Sequence changes in a minibinder against a DUF1819 family protein

The target was a DUF1819 family protein from Marinitoga.

Target sequence: MKYATLSGDRSLLKEVDIVINLLNQEYSLEKIKEKVFEENIFQYNSTSSTKRVFAALKKRLNYIDKELVQIFISASYDTKRAINLYLIMKSNKLMFDFMFEIIREKYLYKNFKLNDFEINKFFEEKKIQIPEISNWSKKTIKRTILEIKKILYDSGILKNKKTMEIQYILIDDSFKRYIISKSDEVFLESMGVSFK

Starting binder sequence: DDDDDDDDDWDNYDAEFDSPNGDVDTPESVAQMFELHDRIEKVSADNPKLARAQALFDIFLDAKDAAEQQAAYRQASALLAEIEREEQ

Computed backbone of the complex, before any changes:
Amino acid sequence: MKYATLSGDRSLLKEVDIVINLLNQEYSLEKIKEKVFEENIFQYNSTSSTKRVFAALKKRLNYIDKELVQIFISASYDTKRAINLYLIMKSNKLMFDFMFEIIREKYLYKNFKLNDFEINKFFEEKKIQIPEISNWSKKTIKRTILEIKKILYDSGILKNKKTMEIQYILIDDSFKRYIISKSDEVFLESMGVSFK
Amino acid sequence: DDDDDDDDDWDNYDAEFDSPNGDVDTPESVAQMFELHDRIEKVSADNPKLARAQALFDIFLDAKDAAEQQAAYRQASALLAEIEREEQ
């Protein structure tokens, strides 16, 4: 996991779904690249958006094996959203840190309201601790906070964008078993998912 | 002018994301994107220069004009060459 901004790391569930279906059809990554850029399968108006989105997805592709492809294809919508959040956390250390340090604690202590004070404190601490983040502008931090909130909402963790209420998510047993088989239980914990 | 305090940031962010820009939307920039990504993927996770390479790549991706984009590419490429010499 590496620290980076989230500017290209939006939820992107639609684009992840497209790519996973192509992987399931046995397309190589090179063929997928051609479809993304030559056929514009993500349907963006600008090449810049396509580049940013594909760069984010390429990081997530490192954590998608054949087993996960099969689980995703057969998954409920709620589980697809959770798989995508897992991939975001695996590919972006700042997102993982937020989930583990803030969201996990909300579930642990059953405090289902996310507030701006906690978020701002998290970033103040990261600016001190993490050299890559220490020089981030106020605008960059605000944009990153917005992306985190959008990811939480798109993943089903935030029930409501304005009240910032956190809710439990439901995921398929097949995905739980997959995570356990990878020794990645910390990601289930971070999403407030109980596991056997 | 502190736009960061605007409560409508969700709507503004979405509207700006997909605006075409011919100065930076070139086939060469796509090739450069793949090159930088692949070179960064090979860097050791504990290399202290990795974070700077990632930051330069993000600047490259977000650039609004060709001069900024190509300056970021050159800086990222030079840093990666340095890293590659050290790790190879």

All structures and effects on binding described here were computed, not measured.

(1) D7F + M33F + Q54M ranked better than the starting design and became the baseline. The starting binder could not be placed reliably on the target, whereas this variant took up a defined position. Its F33, in helix 2, lay against target F37, K51, F54 and A55, a largely nonpolar patch suited to an aromatic ring. Binder F7, in a loop, met target K162, and binder M54, in helix 3, met target K2. The separate contributions were not resolved.

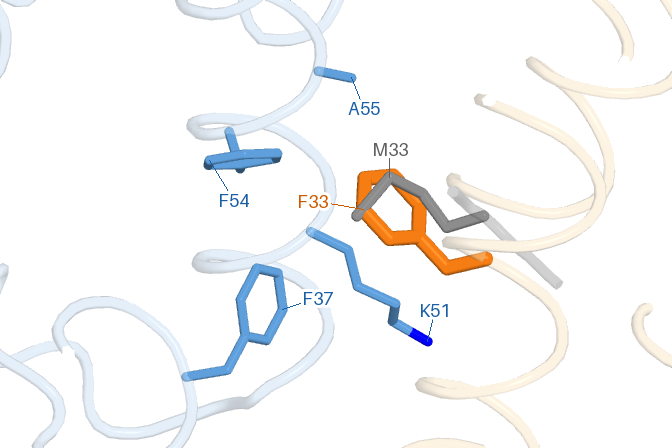
M33F beside target F37, K51, F54 and A55, with the old side chain in gray, the new one in orange and target residues in blue. Here and below, any dashes link polar atoms that lie close in one sampled model; the text counts only contacts that most of the models share.

(2) D25E + F33V was predicted to destabilize the complex greatly and was discarded. In the baseline, binder loop residue D25 hydrogen-bonded to target T47 and S48, while the variant had no reliable placement. Glutamate keeps the charge but may be too long for those bonds, and valine probably covers less of the patch around target F37 than phenylalanine does.

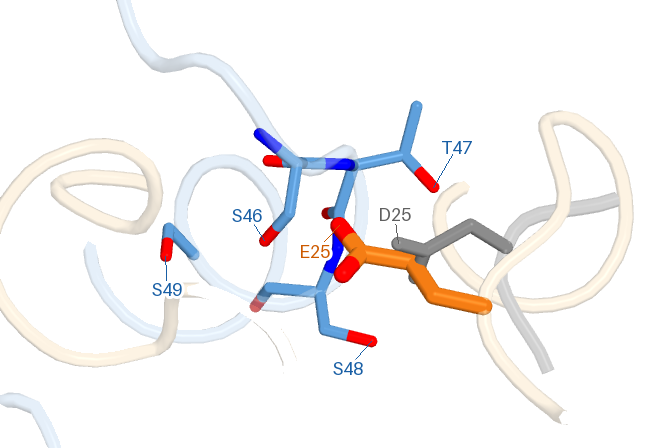
D25E laid onto the baseline pose, with target S46, T47, S48 and S49.

(3) With F7D + F34E, predicted affinity decreased sharply, and the baseline was retained. No dependable binding mode remained. The first change removed the ring that had met target K162. The second replaced a helix 2 ring resting against target K33 and F37 with a carboxylate, which is probably costly to shield from water beside an aromatic side chain.

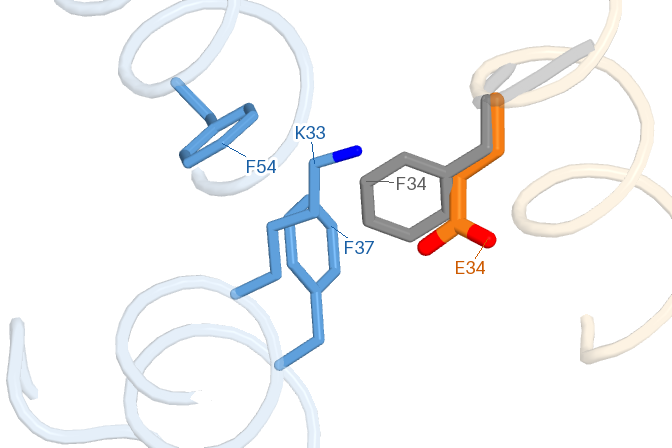
F34E superimposed on the baseline pose, near target K33, F37 and F54.

(4) F17I + P20L ranked far worse and was dropped. Binder F17, in helix 1, had fitted among target R10, Y44, S49 and V53, with its backbone hydrogen-bonded to target S49 and R52. Binder P20, in the following loop, had touched target N45. The variant's position was uncertain, perhaps because isoleucine lacks the broad face of the ring, or because the loop lost the rigidity of proline.

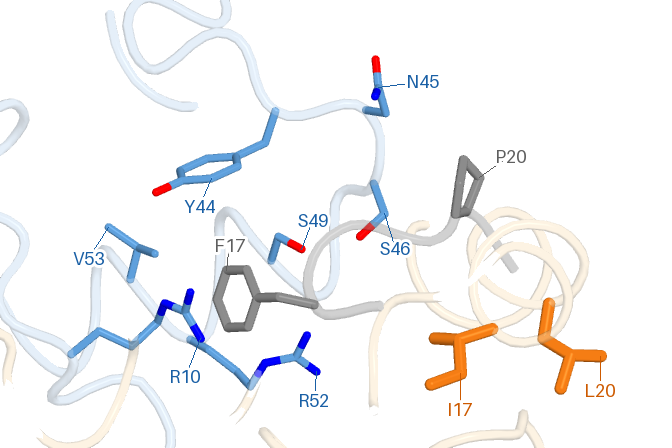
F17I + P20L laid onto the baseline pose, with target R10, Y44, N45, S49, R52 and V53.

(5) Predicted binding was greatly improved by S19K + D62W, and both changes were carried forward. In helix 3, binder W62 hydrogen-bonded to target S7, as the aspartate had, and added close contact with target S7 and R52. Nearby, binder D58 gained contact with target T5 and a hydrogen bond to target S7, and the backbone of binder L61 bonded to target R52. Binder loop position 19 only grazed target S46 before and after. The tryptophan, whose flat ring suits an arginine neighbor, was thus the likelier contributor, although it was not tested alone.

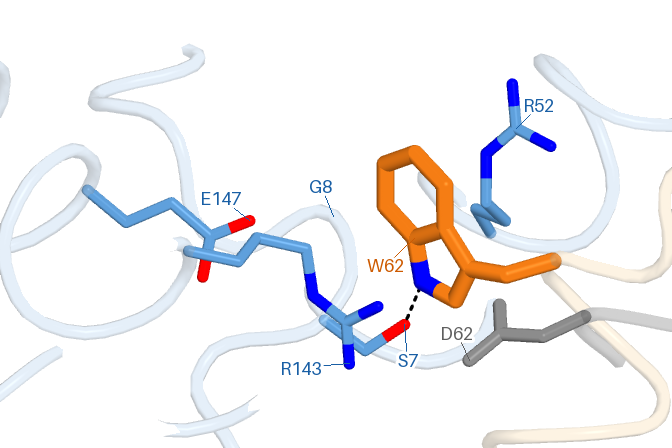
D62W among target S7, G8, R52, R143 and E147.

(6) The predicted effect of D8A + A55L was positive, and this variant became the baseline. In helix 3, binder L55 reached target W136, where alanine had made no lasting contact. Binder loop position 8 stayed clear of the target in both forms. Added nonpolar contact with the tryptophan was a plausible explanation, though removal of the loop's charge may also have mattered.

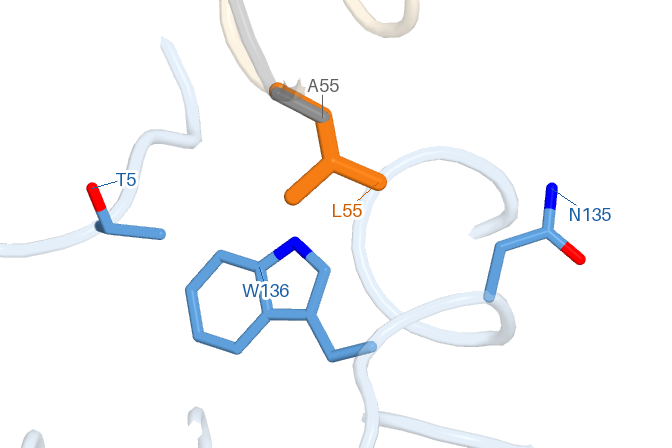
A55L with target T5, N135 and W136.

(7) V24A + V43I strongly reduced predicted binding and was not kept. Binder V24 had lightly touched target S48 and K51, and alanine retained only the latter contact. Binder position 43, also in a loop, engaged the target in neither form. Binder N21 gained a hydrogen bond to target S48, while binder P20 and H37 lost contact with target N45 and A55, respectively. These modest differences did not readily explain so large an effect.

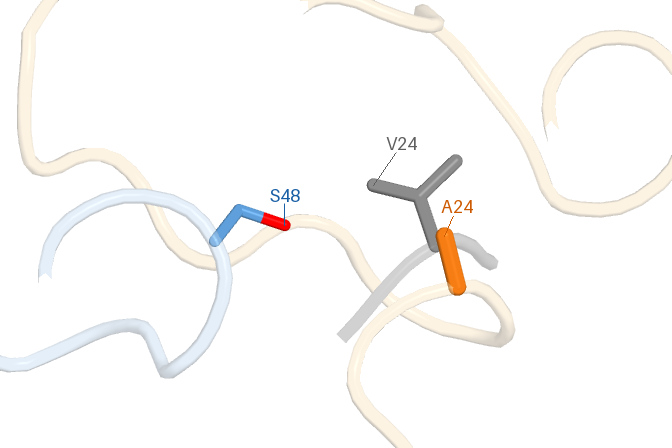
V24A next to target S48.

(8) D25L + L61V ranked far worse, leaving the baseline in place. Binder D25 had hydrogen-bonded to target S46, T47 and S48, which a leucine side chain cannot do. Binder L61, in helix 3, had lain along target K51 and R52, and the shorter valine may not reach as far. Either change could account for the lack of a well-defined complex.

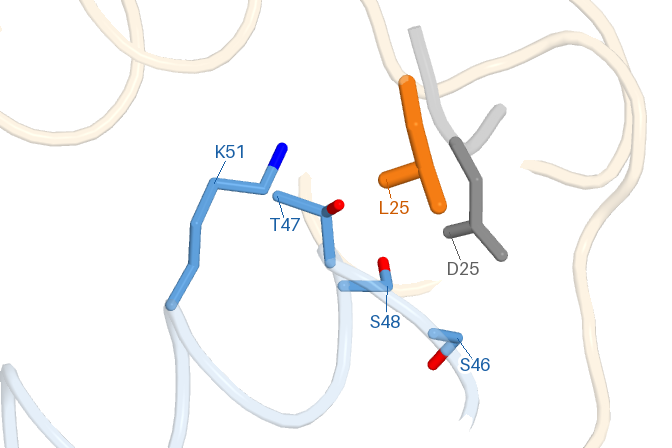
D25L with target S46, T47, S48 and K51.

(9) D9E + A51R + L61F had a strongly negative predicted effect and was rejected. In the baseline, binder loop residue D9 skimmed target L146, binder A51 in helix 3 met target E132, and binder L61 met target K51 and R52. Arginine might have paired with that glutamate, but the variant could not be positioned with confidence. Crowding by the larger side chains at binder positions 51 or 61 was one possible cause.

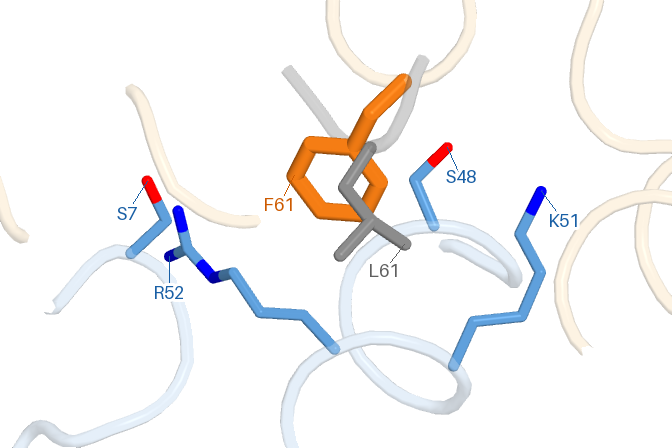
L61F near target S7, S48, K51 and R52.

(10) Predicted affinity decreased steeply with V24E + F33H, which was set aside. No clear binding mode emerged. Histidine is smaller and more polar than phenylalanine and probably suited the patch of target F37, K51, F54 and A55 less well, consistent with round 2. However, binder V24, despite its faint contact with target S48 and K51, had also been replaced in round 7 and could not be dismissed.

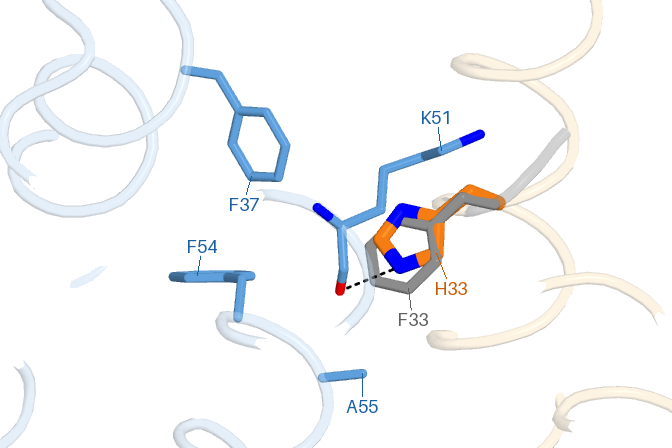
F33H facing target F37, K51, F54 and A55.

(11) H37L + A51G was predicted to stabilize the complex and was adopted as the baseline. In helix 2, binder H37 had contacted target A55 and K58, whereas leucine settled against target F54. Glycine at binder position 51 kept only marginal contact with target E132. The leucine may have extended the hydrophobic face formed by binder F33 and F34, although the round did not separate the two changes.

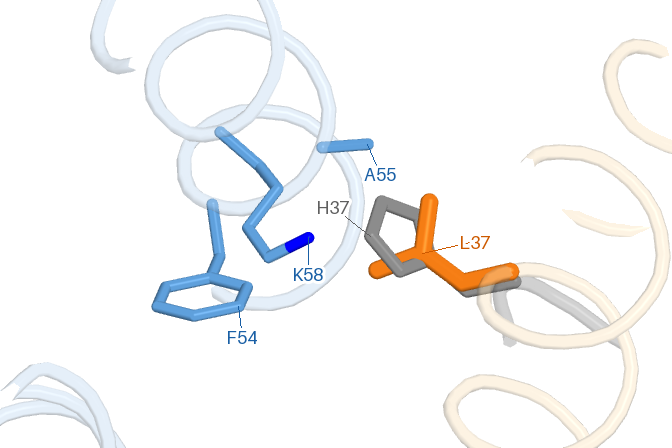
H37L with target F54, A55 and K58.

(12) D5T + K19N ranked worse and was not carried forward. Both binder positions lay in loops: position 5 had no persistent target contact in either form, and position 19 remained at the fringe of target S46. Elsewhere, binder E41 lost close contact with target K58, as did binder L55 with target N135. Contacts at the changed positions offered no explanation.

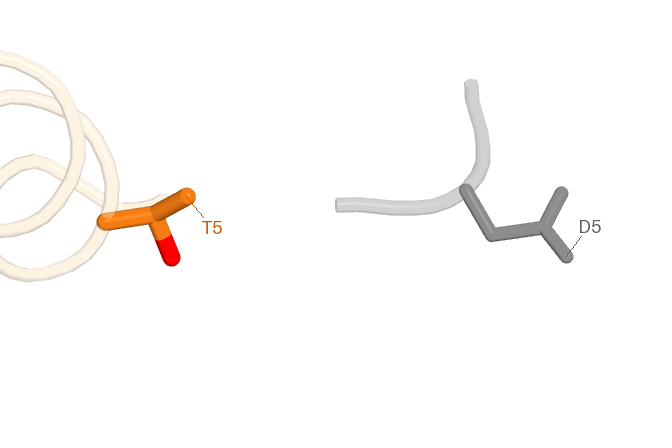
D5T, with the baseline binder laid onto the new pose and no target residue near enough to draw.

(13) P20Q + D25H was predicted to destabilize the complex severely and was discarded. Binder Q20 lost the proline's contact with target N45, and binder H25 rested against target T47 without the aspartate's hydrogen bonds to target S46, T47 and S48. The binder shifted. Its D18 gained a hydrogen bond to target S46 and a salt bridge with target R52, but its W10 left target Y153 and K161, and its Y13 left target R10. This suggested that the loop helps to hold helix 1 in position.

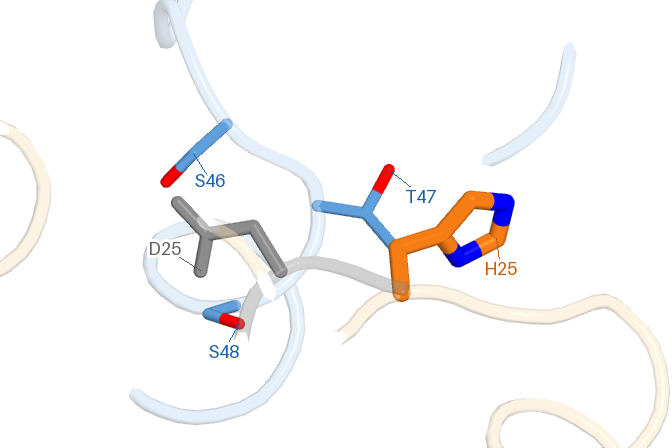
D25H alongside target S46, T47 and S48.

(14) Predicted binding was reduced by P20D + M54D, so the baseline stood. Binder D20 only brushed target N45 and S46, while binder D54 touched target A4 as methionine had. Binder D18 gained a hydrogen bond to target S46, but binder D25 lost its bonds to target S46 and T47. Removing the proline may have loosened the loop, and a charge beside the target's nonpolar A4 may have added a penalty.

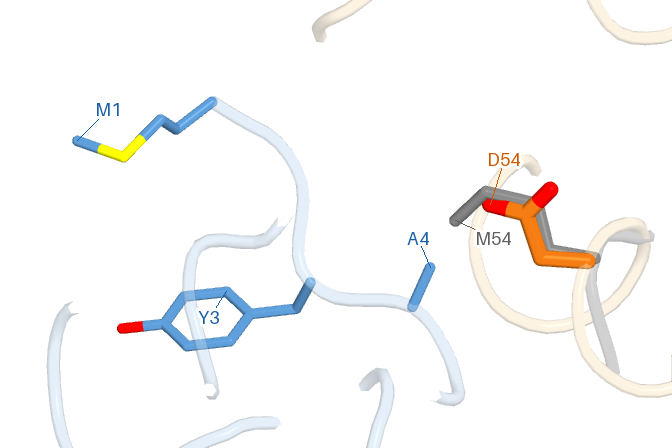
M54D near target M1, Y3 and A4.

(15) The predicted effect of Y13S + M54Y + L61I was negative, and none of the changes was kept. Binder Y13, in helix 1, had contacted target R10, R143, L146, E147 and K150 and hydrogen-bonded to that glutamate, whereas serine scarcely reached target R10. Binder Y54 traded contact with target A4 for contact and a hydrogen bond with target K2. Binder I61 still engaged target R52 but lost target K51. The lost contacts, notably those of the helix 1 tyrosine, probably outweighed the new ones.

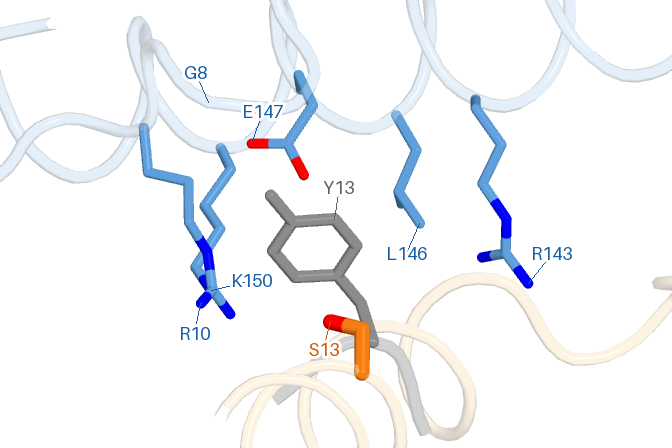
Y13S among target R10, R143, L146, E147 and K150.

(16) D3Y + K64Y ranked worse and was dropped. Neither loop tyrosine found much to cover: binder Y3 made only glancing contact with target K162, where aspartate had made none, and binder position 64 stayed off the interface. Losses elsewhere included the contact of binder F17 with target G8 and the hydrogen bond from binder D25 to target S46. How the changes led to these losses was unclear.

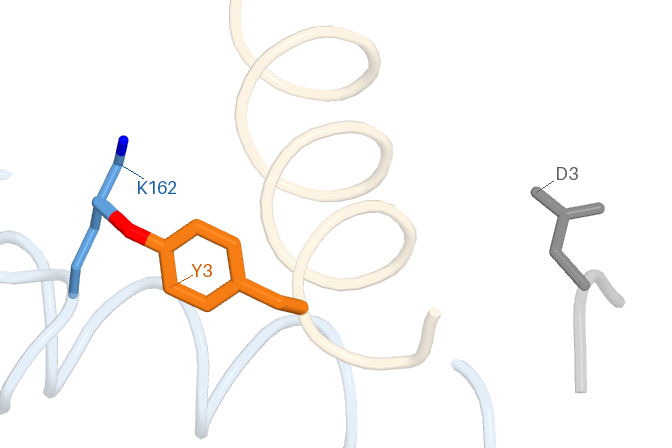
D3Y and target K162, with the baseline binder laid onto the new pose.

(17) With K19N + V30Y, predicted affinity decreased, and the baseline was retained. Binder position 19 still only grazed target S46. In helix 2, binder Y30 met target F37 as valine had, so the extra bulk brought no new partner. Loop contacts rearranged, with target S46 hydrogen-bonding to binder D18 in a new way and releasing binder D25. The tyrosine may have nudged the loop, but K19N, shared with round 12, could also have been responsible.

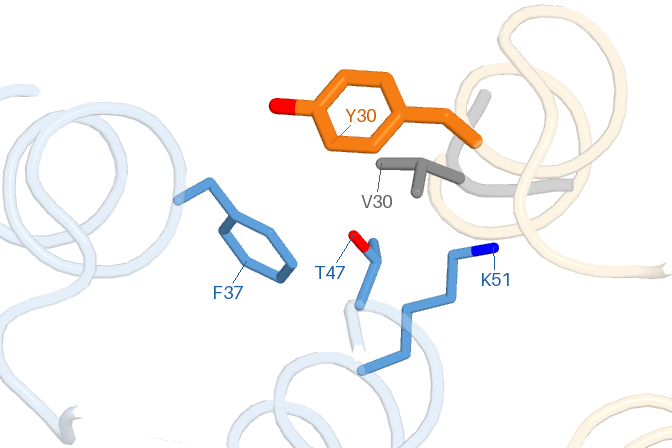
V30Y with target F37, T47 and K51.

(18) D9F + D18W + L61Q greatly reduced predicted binding and was rejected. Binder D18, in helix 1, had hydrogen-bonded to target N45 and S49 and to the backbone of target N45 and S46. Tryptophan lay against target Y44, S49 and V53 but formed none of those bonds. Binder Q61 kept only the backbone bond to target R52, and although binder F9 made fuller contact with target L146, binder D14 lost its salt bridge with target K150. Added aromatic surface apparently did not compensate for the lost polar bonds and leucine contacts.

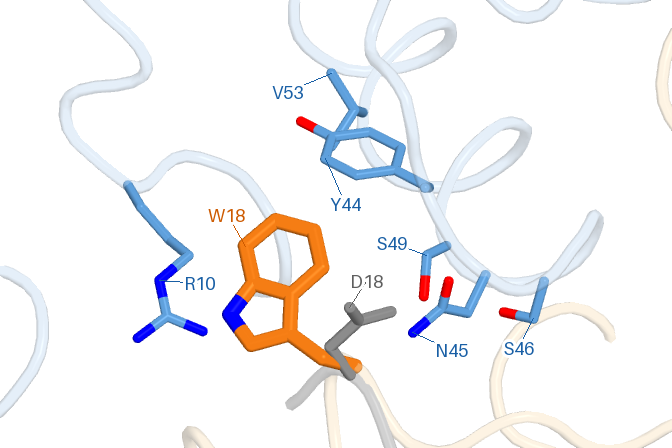
D18W among target R10, Y44, N45, S46, S49 and V53.

The best design was the baseline established in round 11, carrying D7F + D8A + S19K + M33F + H37L + A51G + Q54M + A55L + D62W. It ranked far better than the starting design, and its interface was predicted with confidence.

Final binder sequence: DDDDDDFADWDNYDAEFDKPNGDVDTPESVAQFFELLDRIEKVSADNPKLGRAMLLFDIFLWAKDAAEQQAAYRQASALLAEIEREEQ

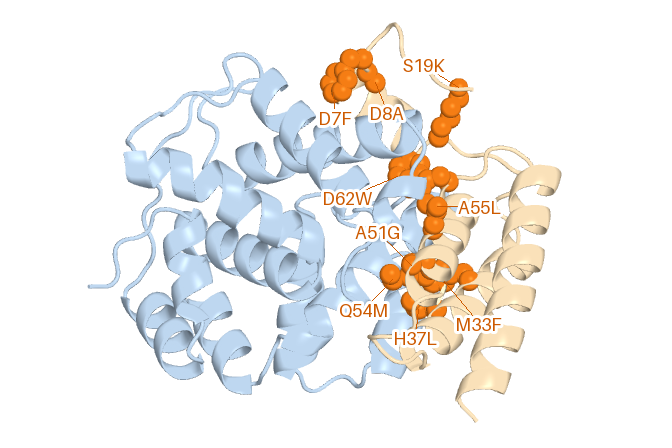
The whole final complex, with the target in pale blue, the binder in pale orange and side chains that differ from the start as orange spheres.

The predictions favored a binder that combined hydrophobic faces with short, well-placed acidic side chains. Because changes were always made in combination, the preferences at single positions remain inferences. In helix 1, aromatic W10, Y13 and F17 covered a surface running from target K150 and L146 to target R10 and Y44. In helix 2, nonpolar V30, F33, F34 and L37 covered the patch around target F37 and F54. Helix 3 supplied large hydrophobic side chains, with binder L55 against target W136 and binder L61 and W62 around target R52.

At the polar stretch from target N45 to S49, the favored arrangement was aspartate at binder positions 18 and 25, accepting hydrogen bonds, with binder P20 and V24 preserved in the loop. Binder D14, E41 and D58 added salt bridges to target K150, K58 and R143, respectively.

The predictions disfavored variants that replaced binder D18 or D25, even with glutamate at position 25, that put smaller or more polar residues at binder positions 13, 17, 33 or 34, or that altered binder P20, V24 or L61. Bulk alone was not favored: larger side chains accompanied improved predicted binding where they reached new target surface and left the hydrogen bonds of these aspartates intact.